# Minibinder variants against H/ACA ribonucleoprotein complex subunit 2

The target is H/ACA ribonucleoprotein complex subunit 2 from Hexamitidae.

Target sequence: MPDARAVPLASEAQSKRIYELVDLAKNSRSISRGMNEVTKALNKGKARLVVLSADALPLELVLHLPEVCEDKGIAYIFVPSRQELGRSVGISRQAVAVAIKAPRQGTALDDKLNIFLTELGH

Starting binder sequence: DEERIKLLKIRIFRNSDVIPYLTKQIKEDAKNGKDATEKIDLLIDVKSYKRRNVIELEELIAKQ

Predicted complex (target, then binder):
């Protein structure tokens, strides 16, 4: 059962799209992974989408990030599995937080990210 | 209005869980000789967020 505090939670279809976006961002070096890098990306105004794992142990590790994102107008969403998120960023360990940074305009990442963000209401 | 009240309740819920977690982590860092400055700064921020969220929530409820 996903934690009630992990809102919004990506559907299965949304999760697949998120993992694709994360993989594209990794390949174009437009990714921040881990709490420290994500926090810095948010503080520097470079984050466009923050992805959090709903199964972080403990979840309190990431629970301040939603409010930071909301205050800065940055989209965020929880995915169900920290292991799948880690796999999508290309690391052997789990990932509890990832930020996709602004890609170059006109790239596939830029296009797909803008569409996804629009569907989230951004 | 009603949507803002829902958001504030969620924020306060999260703030209330983060505070004791960070407090525990800071104490553990101190015991292990680790620098807890970033966690202390975050704890101060989260306490401030909670205070502001509670005040705004109370103001919105009072207007109803």
């Amino acid at each position: 059962m996903p934690d009630a505090r992990a809102v919004p939670l990506a559907s299965e279809a949304q999760s697949k799209r998120i993992y694709e976006l994360v993989d594209l961002a990794k390949n174009s070096r437009s990714i921040s992974r881990g709490m420290n890098e994500v926090t810095k990306a948010l503080n520097k105004g470079k984050a466009r989408l923050v992805v959090l794992s709903a199964d972080a142990l403990p979840l309190e590790l990431v629970l301040h990030l939603p409010e930071v994102c909301e205050d800065k107008g940055i989209a965020y969403i929880f995915v169900p599995s920290r292991q799948e998120l880690g796999r999508s960023v290309g690391i052997s360990r789990q990932a509890v937080a990832v930020a996709i940074k602004a890609p170059r305009q006109g790239t596939a990442l830029d296009d797909k990210l803008n569409i996804f963000l629009t569907e989230l209401g951004h | 209005d009603e949507e803002r009240i829902k958001l504030l309740k969620i924020r306060i819920f999260r703030n209330s869980d983060v505070i004791p977690y960070l407090t525990k982590q800071i104490k553990e860092d101190a015991k292990n000789g680790k620098d807890a400055t970033e966690k202390i700064d975050l704890l101060i921020d989260v306490k401030s967020y909670k205070r502001r969220n509670v005040i705004e929530l109370e103001e919105l409820i009072a207007k109803q």

All structures and binding outcomes described here are computational predictions, not laboratory measurements.

## Variant 1

R14I and D17V alter the binder's first helix. R14 hydrogen-bonds to the backbone of target R5 and V7 and packs against L63 and P66, while D17 forms a salt bridge with target R5. The pair is predicted to be severely damaging, and no reliable pose emerges. Neither aliphatic replacement can make those polar interactions, which may explain the loss.

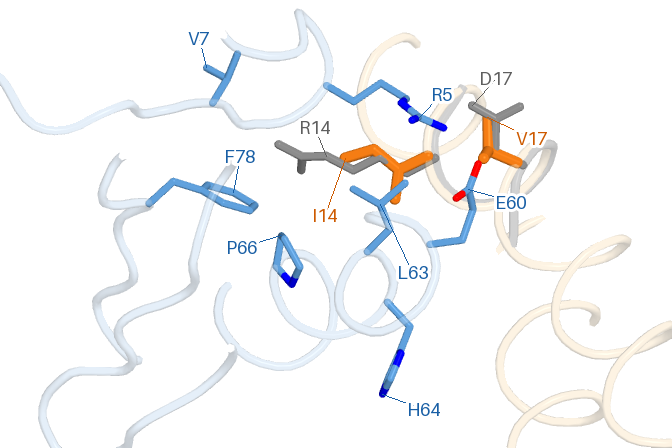
R14I and D17V near target R5, V7, L63 and P66, with old side chains in gray, new ones in orange and target residues in blue. The close-ups each come from a single predicted structure, whose polar contacts are dashed; the text goes by what most predictions agree on, which may be fewer bonds.

## Variant 2

V46I enlarges a second-helix residue that only grazes target H64. By the model, this variant is far less likely to bind, and its placement is uncertain. So marginal a contact does not explain the result.

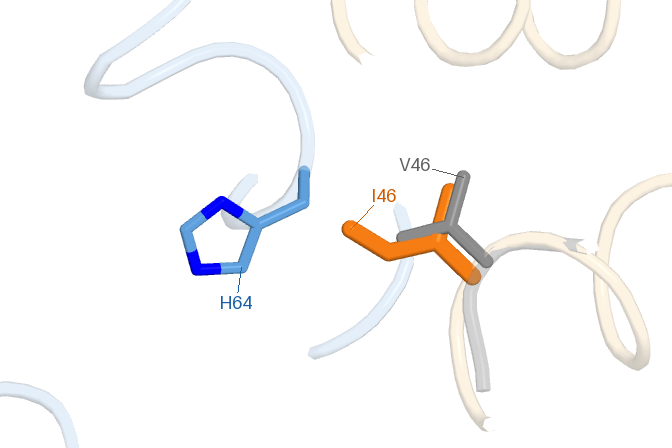
V46I beside target H64.

## Variant 3

R11Y is combined with V46N. Binder R11, in the first helix, forms salt bridges with target E67, E70 and D71; V46 lies at the edge of H64. The changes are expected to hurt greatly, leaving no dependable pose. Removing a positive charge from this acidic patch is a plausible cause, although V46N may contribute.

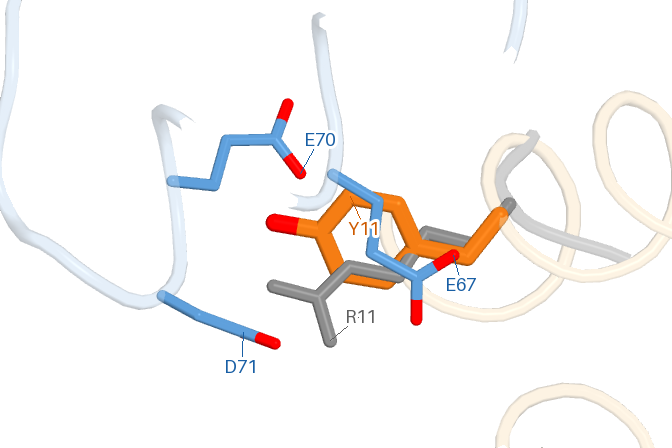
R11Y facing target E67, E70 and D71.

## Variant 4

L7F and D17N replace a first-helix leucine that brushes target E70 and the aspartate paired with target R5. Affinity is expected to fall sharply, and the model cannot place the binder with confidence. Asparagine keeps the shape of aspartate but not its charge, so the lost salt bridge may matter, as may the bulkier F7.

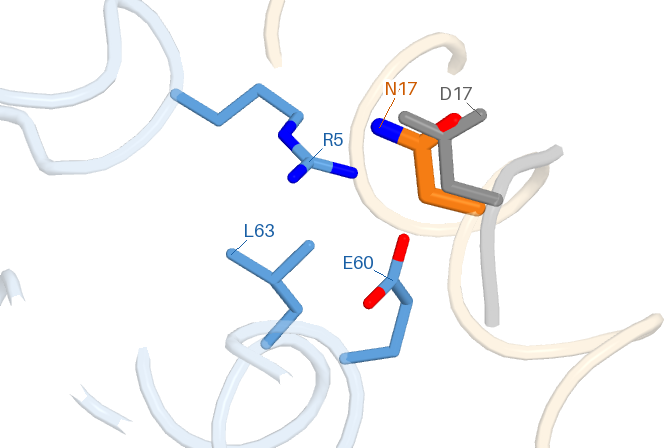
D17N near target R5, E60 and L63.

## Variant 5

L42Y and V46A alter the second helix, where L42 packs against target H64 and V46 scarcely reaches it. The combination is predicted to be highly damaging, with no trustworthy pose. A larger side chain alongside a smaller one may spoil the fit around H64.

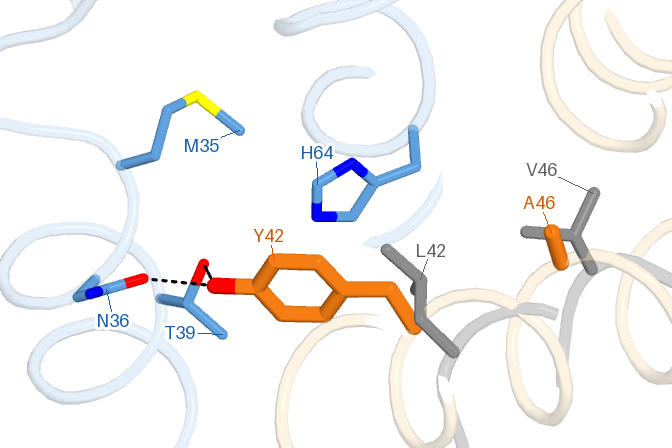
L42Y and V46A with target M35, N36, T39 and H64.

## Variant 6

Y21F removes the hydroxyl from a binder ring resting on target P58 and E60, and N53Y replaces a hydrogen-bond partner of target E67. The model finds binding much less likely and settles on no clear arrangement. Because F21 keeps the ring, suspicion falls on the bulky Y53, but neither change is tested alone.

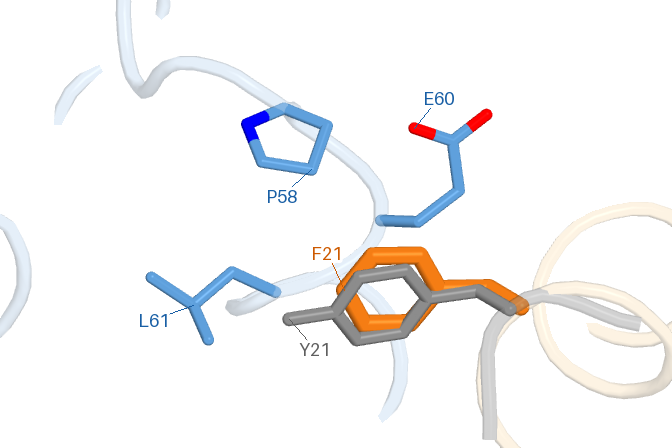
Y21F beside target P58, E60 and L61.

## Variant 7

V46A is now paired with Y49L. Binder V46 skims target H64, and Y49, a turn further along the second helix, packs against target E67. These changes are expected to reduce affinity greatly and yield no credible pose. Leucine offers an acidic surface no polar group, though V46A also appears in variant 5 and could be responsible.

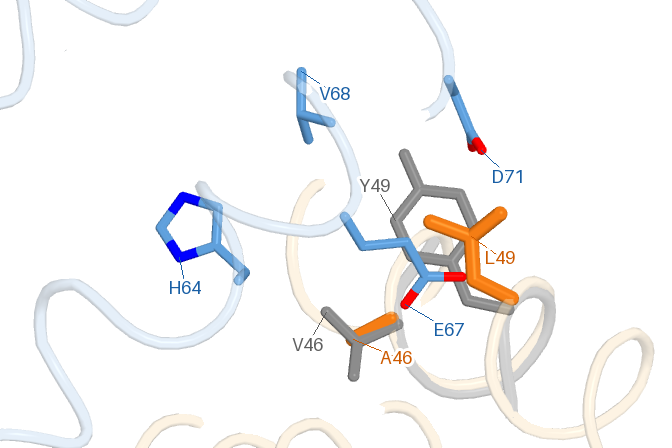
Y49L and V46A near target H64, E67, V68 and D71.

## Variant 8

I10L and K27A affect first-helix residues with no persistent target contact. The pair is predicted to be strongly advantageous, and this variant replaces the starting design as the parent sequence. L10 now packs against target V7, while A27 makes no lasting contact. Binder R14 and N15 also gain packing against target R5 and E67, respectively. Leucine may reach V7 more easily, and both new residues favor helices, but their contributions cannot be separated.

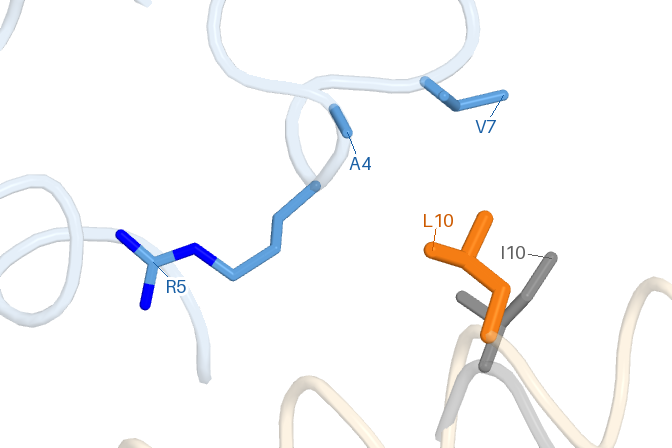
I10L near target A4, R5 and V7.

## Variant 9

R14L replaces the arginine that hydrogen-bonds to the backbone of target R5 and V7 and, in this parent sequence, to Y76. The change is expected to hurt severely, and no reliable pose remains. Leucine could in principle pack against target L63 and P66, so this result, like variant 1, suggests that arginine's reach and hydrogen bonds are what matter.

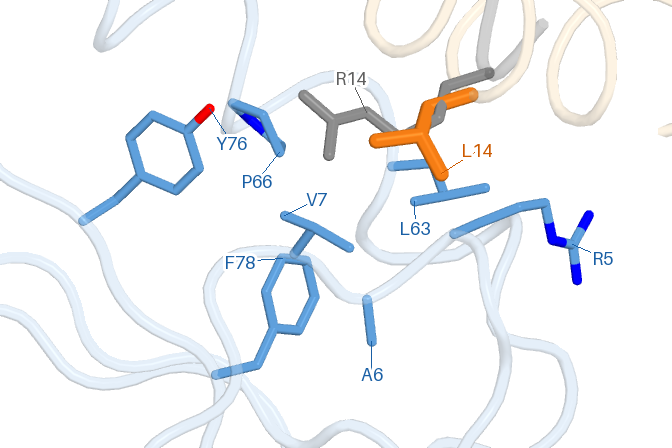
R14L among target R5, V7, L63, P66 and Y76.

## Variant 10

R52A removes a second-helix salt bridge to target D71. It is predicted to be tolerated, with essentially no change, and is not carried forward. A52 has no stable target contact, and binder R14 loses its hydrogen bond to Y76. However, binder R11 picks up a salt bridge to D71, which may compensate.

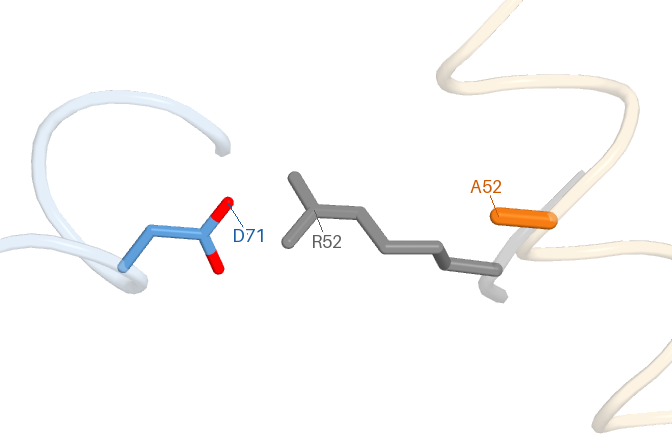
R52A beside target D71.

## Variant 11

L10I restores the original isoleucine where leucine packs against target V7, and L42F puts a ring where leucine meets target H64. By the model, the result is far less likely to bind, and its pose is unresolved. Losing the V7 contact would be consistent with variant 8, but crowding by F42 would equally fit variant 5.

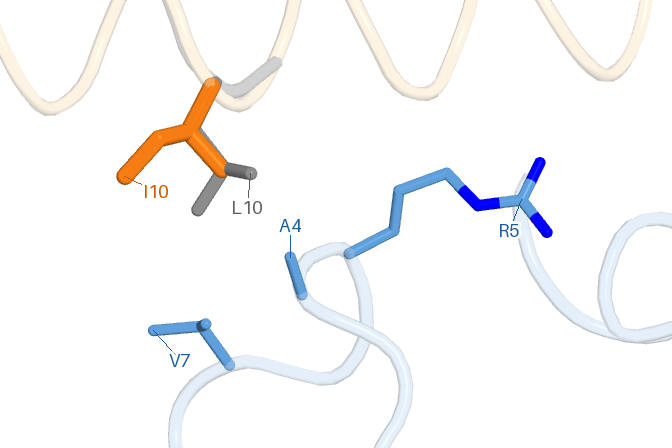
L10I near target A4, R5 and V7.

## Variant 12

R11H shortens the binder side chain that packs against target E67 and E70 and forms salt bridges with them. A large drop in affinity is expected, with no convincing pose. Histidine is mostly uncharged at neutral pH and probably lacks both the charge and the reach to engage these glutamates.

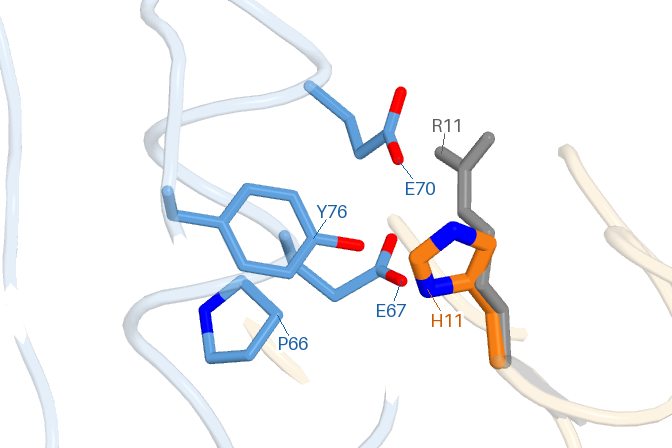
R11H with target P66, E67, E70 and Y76.

## Variant 13

L7Q and F13W alter the first helix, where L7 lightly contacts target E70 and F13 packs against target R5. Together they are expected to enhance affinity, and both enter the parent sequence. W13 covers target A4 as well as R5, whereas Q7 has no consistent contact. The broader ring is a plausible source of the gain, though a polar residue at position 7 may also suit the acidic surroundings.

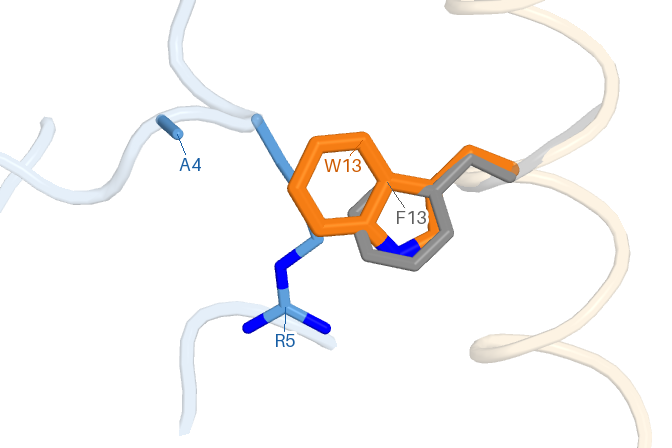
F13W against target A4 and R5.

## Variant 14

Y49R replaces the binder tyrosine that now packs against target E67 and D71. The change is expected to help and is carried forward. R49 keeps the packing on E67 and forms salt bridges with both residues, so charge complementarity is the likely reason. Elsewhere, binder Q7 gains a hydrogen bond to target E70 and R11 a salt bridge to D71, while R52 releases D71 and R14 loses its Y76 bond and R5 packing.

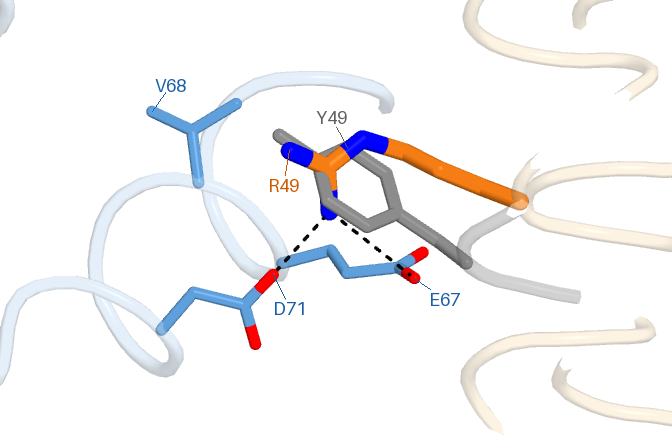
Y49R facing target E67, V68 and D71.

## Variant 15

W13Y and V18Y replace first-helix residues that pack against target A4 and R5, and against target L63, respectively. The pair is predicted to be very damaging. Y13 retains only R5, while Y18 leaves L63 to pack against E60 and H64, hydrogen-bonding to the latter. These polar contacts apparently do not make up for the lost hydrophobic packing.

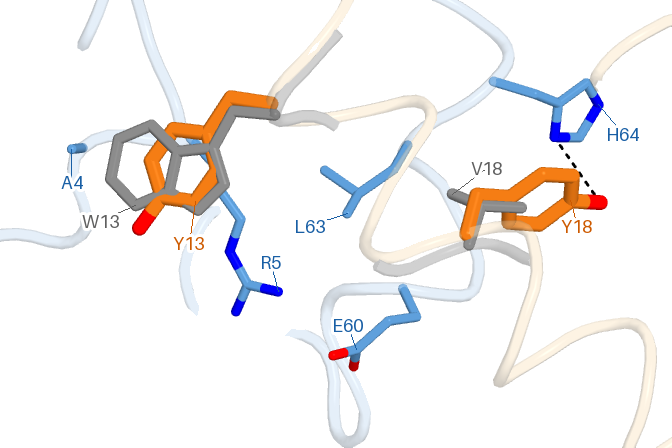
V18Y and W13Y with target A4, R5, E60, L63 and H64.

## Variant 16

R11W and N15D replace the binder arginine bridging target E67, E70 and D71 and the asparagine hydrogen-bonded to E67. Binding becomes far less likely, by the model. The binder adopts a different pose, in which W11 packs against target H64, E67 and V68 and hydrogen-bonds to E67, and D15 hydrogen-bonds to H64. Removing a positive charge and adding a negative one probably disfavors the original fit against the acidic patch.

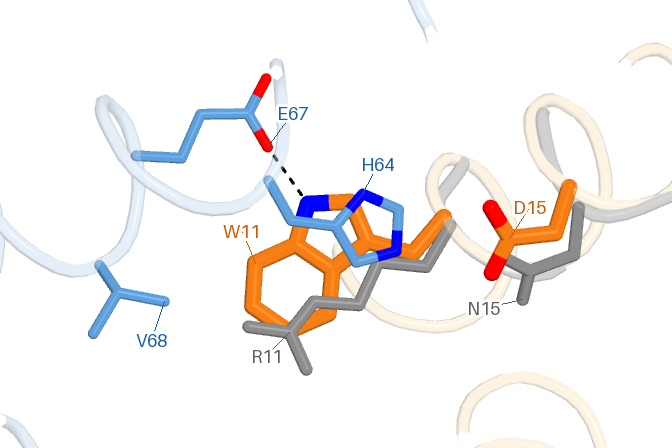
R11W and N15D near target H64, E67 and V68.

## Variant 17

R11A and N15S shorten the same binder residues, which both engage target E67. This is expected to reduce affinity substantially. A11 and S15 hardly reach E67, and binder Q7 and R49 lose their polar links to E70 and E67, respectively. Binder R52 regains target D71 and R14 regains Y76, but these contacts seem unable to replace the network around E67.

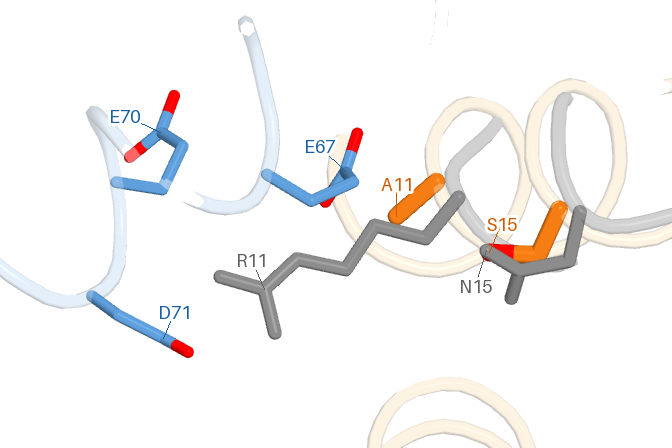
R11A and N15S opposite target E67, E70 and D71.

## Final design and target preferences

The best design is variant 14, which carries L7Q, I10L, F13W, K27A and Y49R. It has a confidently modelled interface and is predicted to be far more likely to bind than the starting design.

Final binder sequence: DEERIKQLKLRIWRNSDVIPYLTKQIAEDAKNGKDATEKIDLLIDVKSRKRRNVIELEELIAKQ

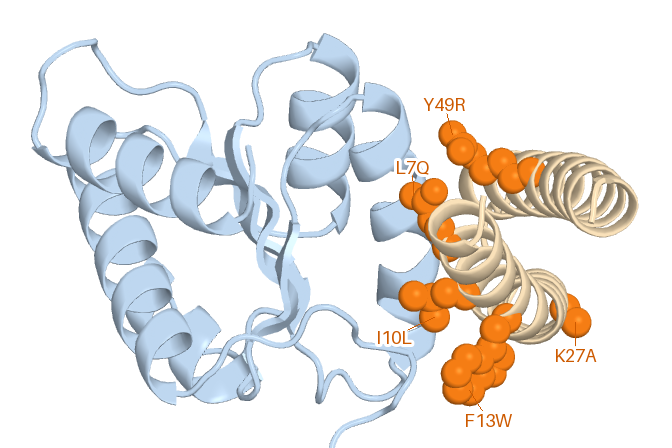
The final complex, with the target in pale blue, the binder in pale orange and side chains that differ from the start as orange spheres.

The predictions favor long, positively charged side chains against the target's acidic E67, E70 and D71. Binder R11 and R49 fill this role, supported by hydrogen bonds from Q7, N15 and N53, whereas R52 appears dispensable. They also favor arginine at binder position 14, where it reaches the backbone of target R5 and V7 while lying across L63 and P66.

Evidence for the remaining positions comes mostly from paired changes. It favors W13 over target A4 and R5, D17 opposite R5, compact V18 on L63, Y21 on P58 and E60, and L42 on H64. Leucine also appears preferable at binder position 10, although its V7 contact is not a steady feature of the final model.

The predictions argue most clearly against removing arginine at binder position 11 or 14, and against even the modest change V46I. More tentatively, they disfavor aromatic residues at 18, 42 and 53, loss of the negative charge at 17, and an added negative charge at 15, beside the target's acidic patch.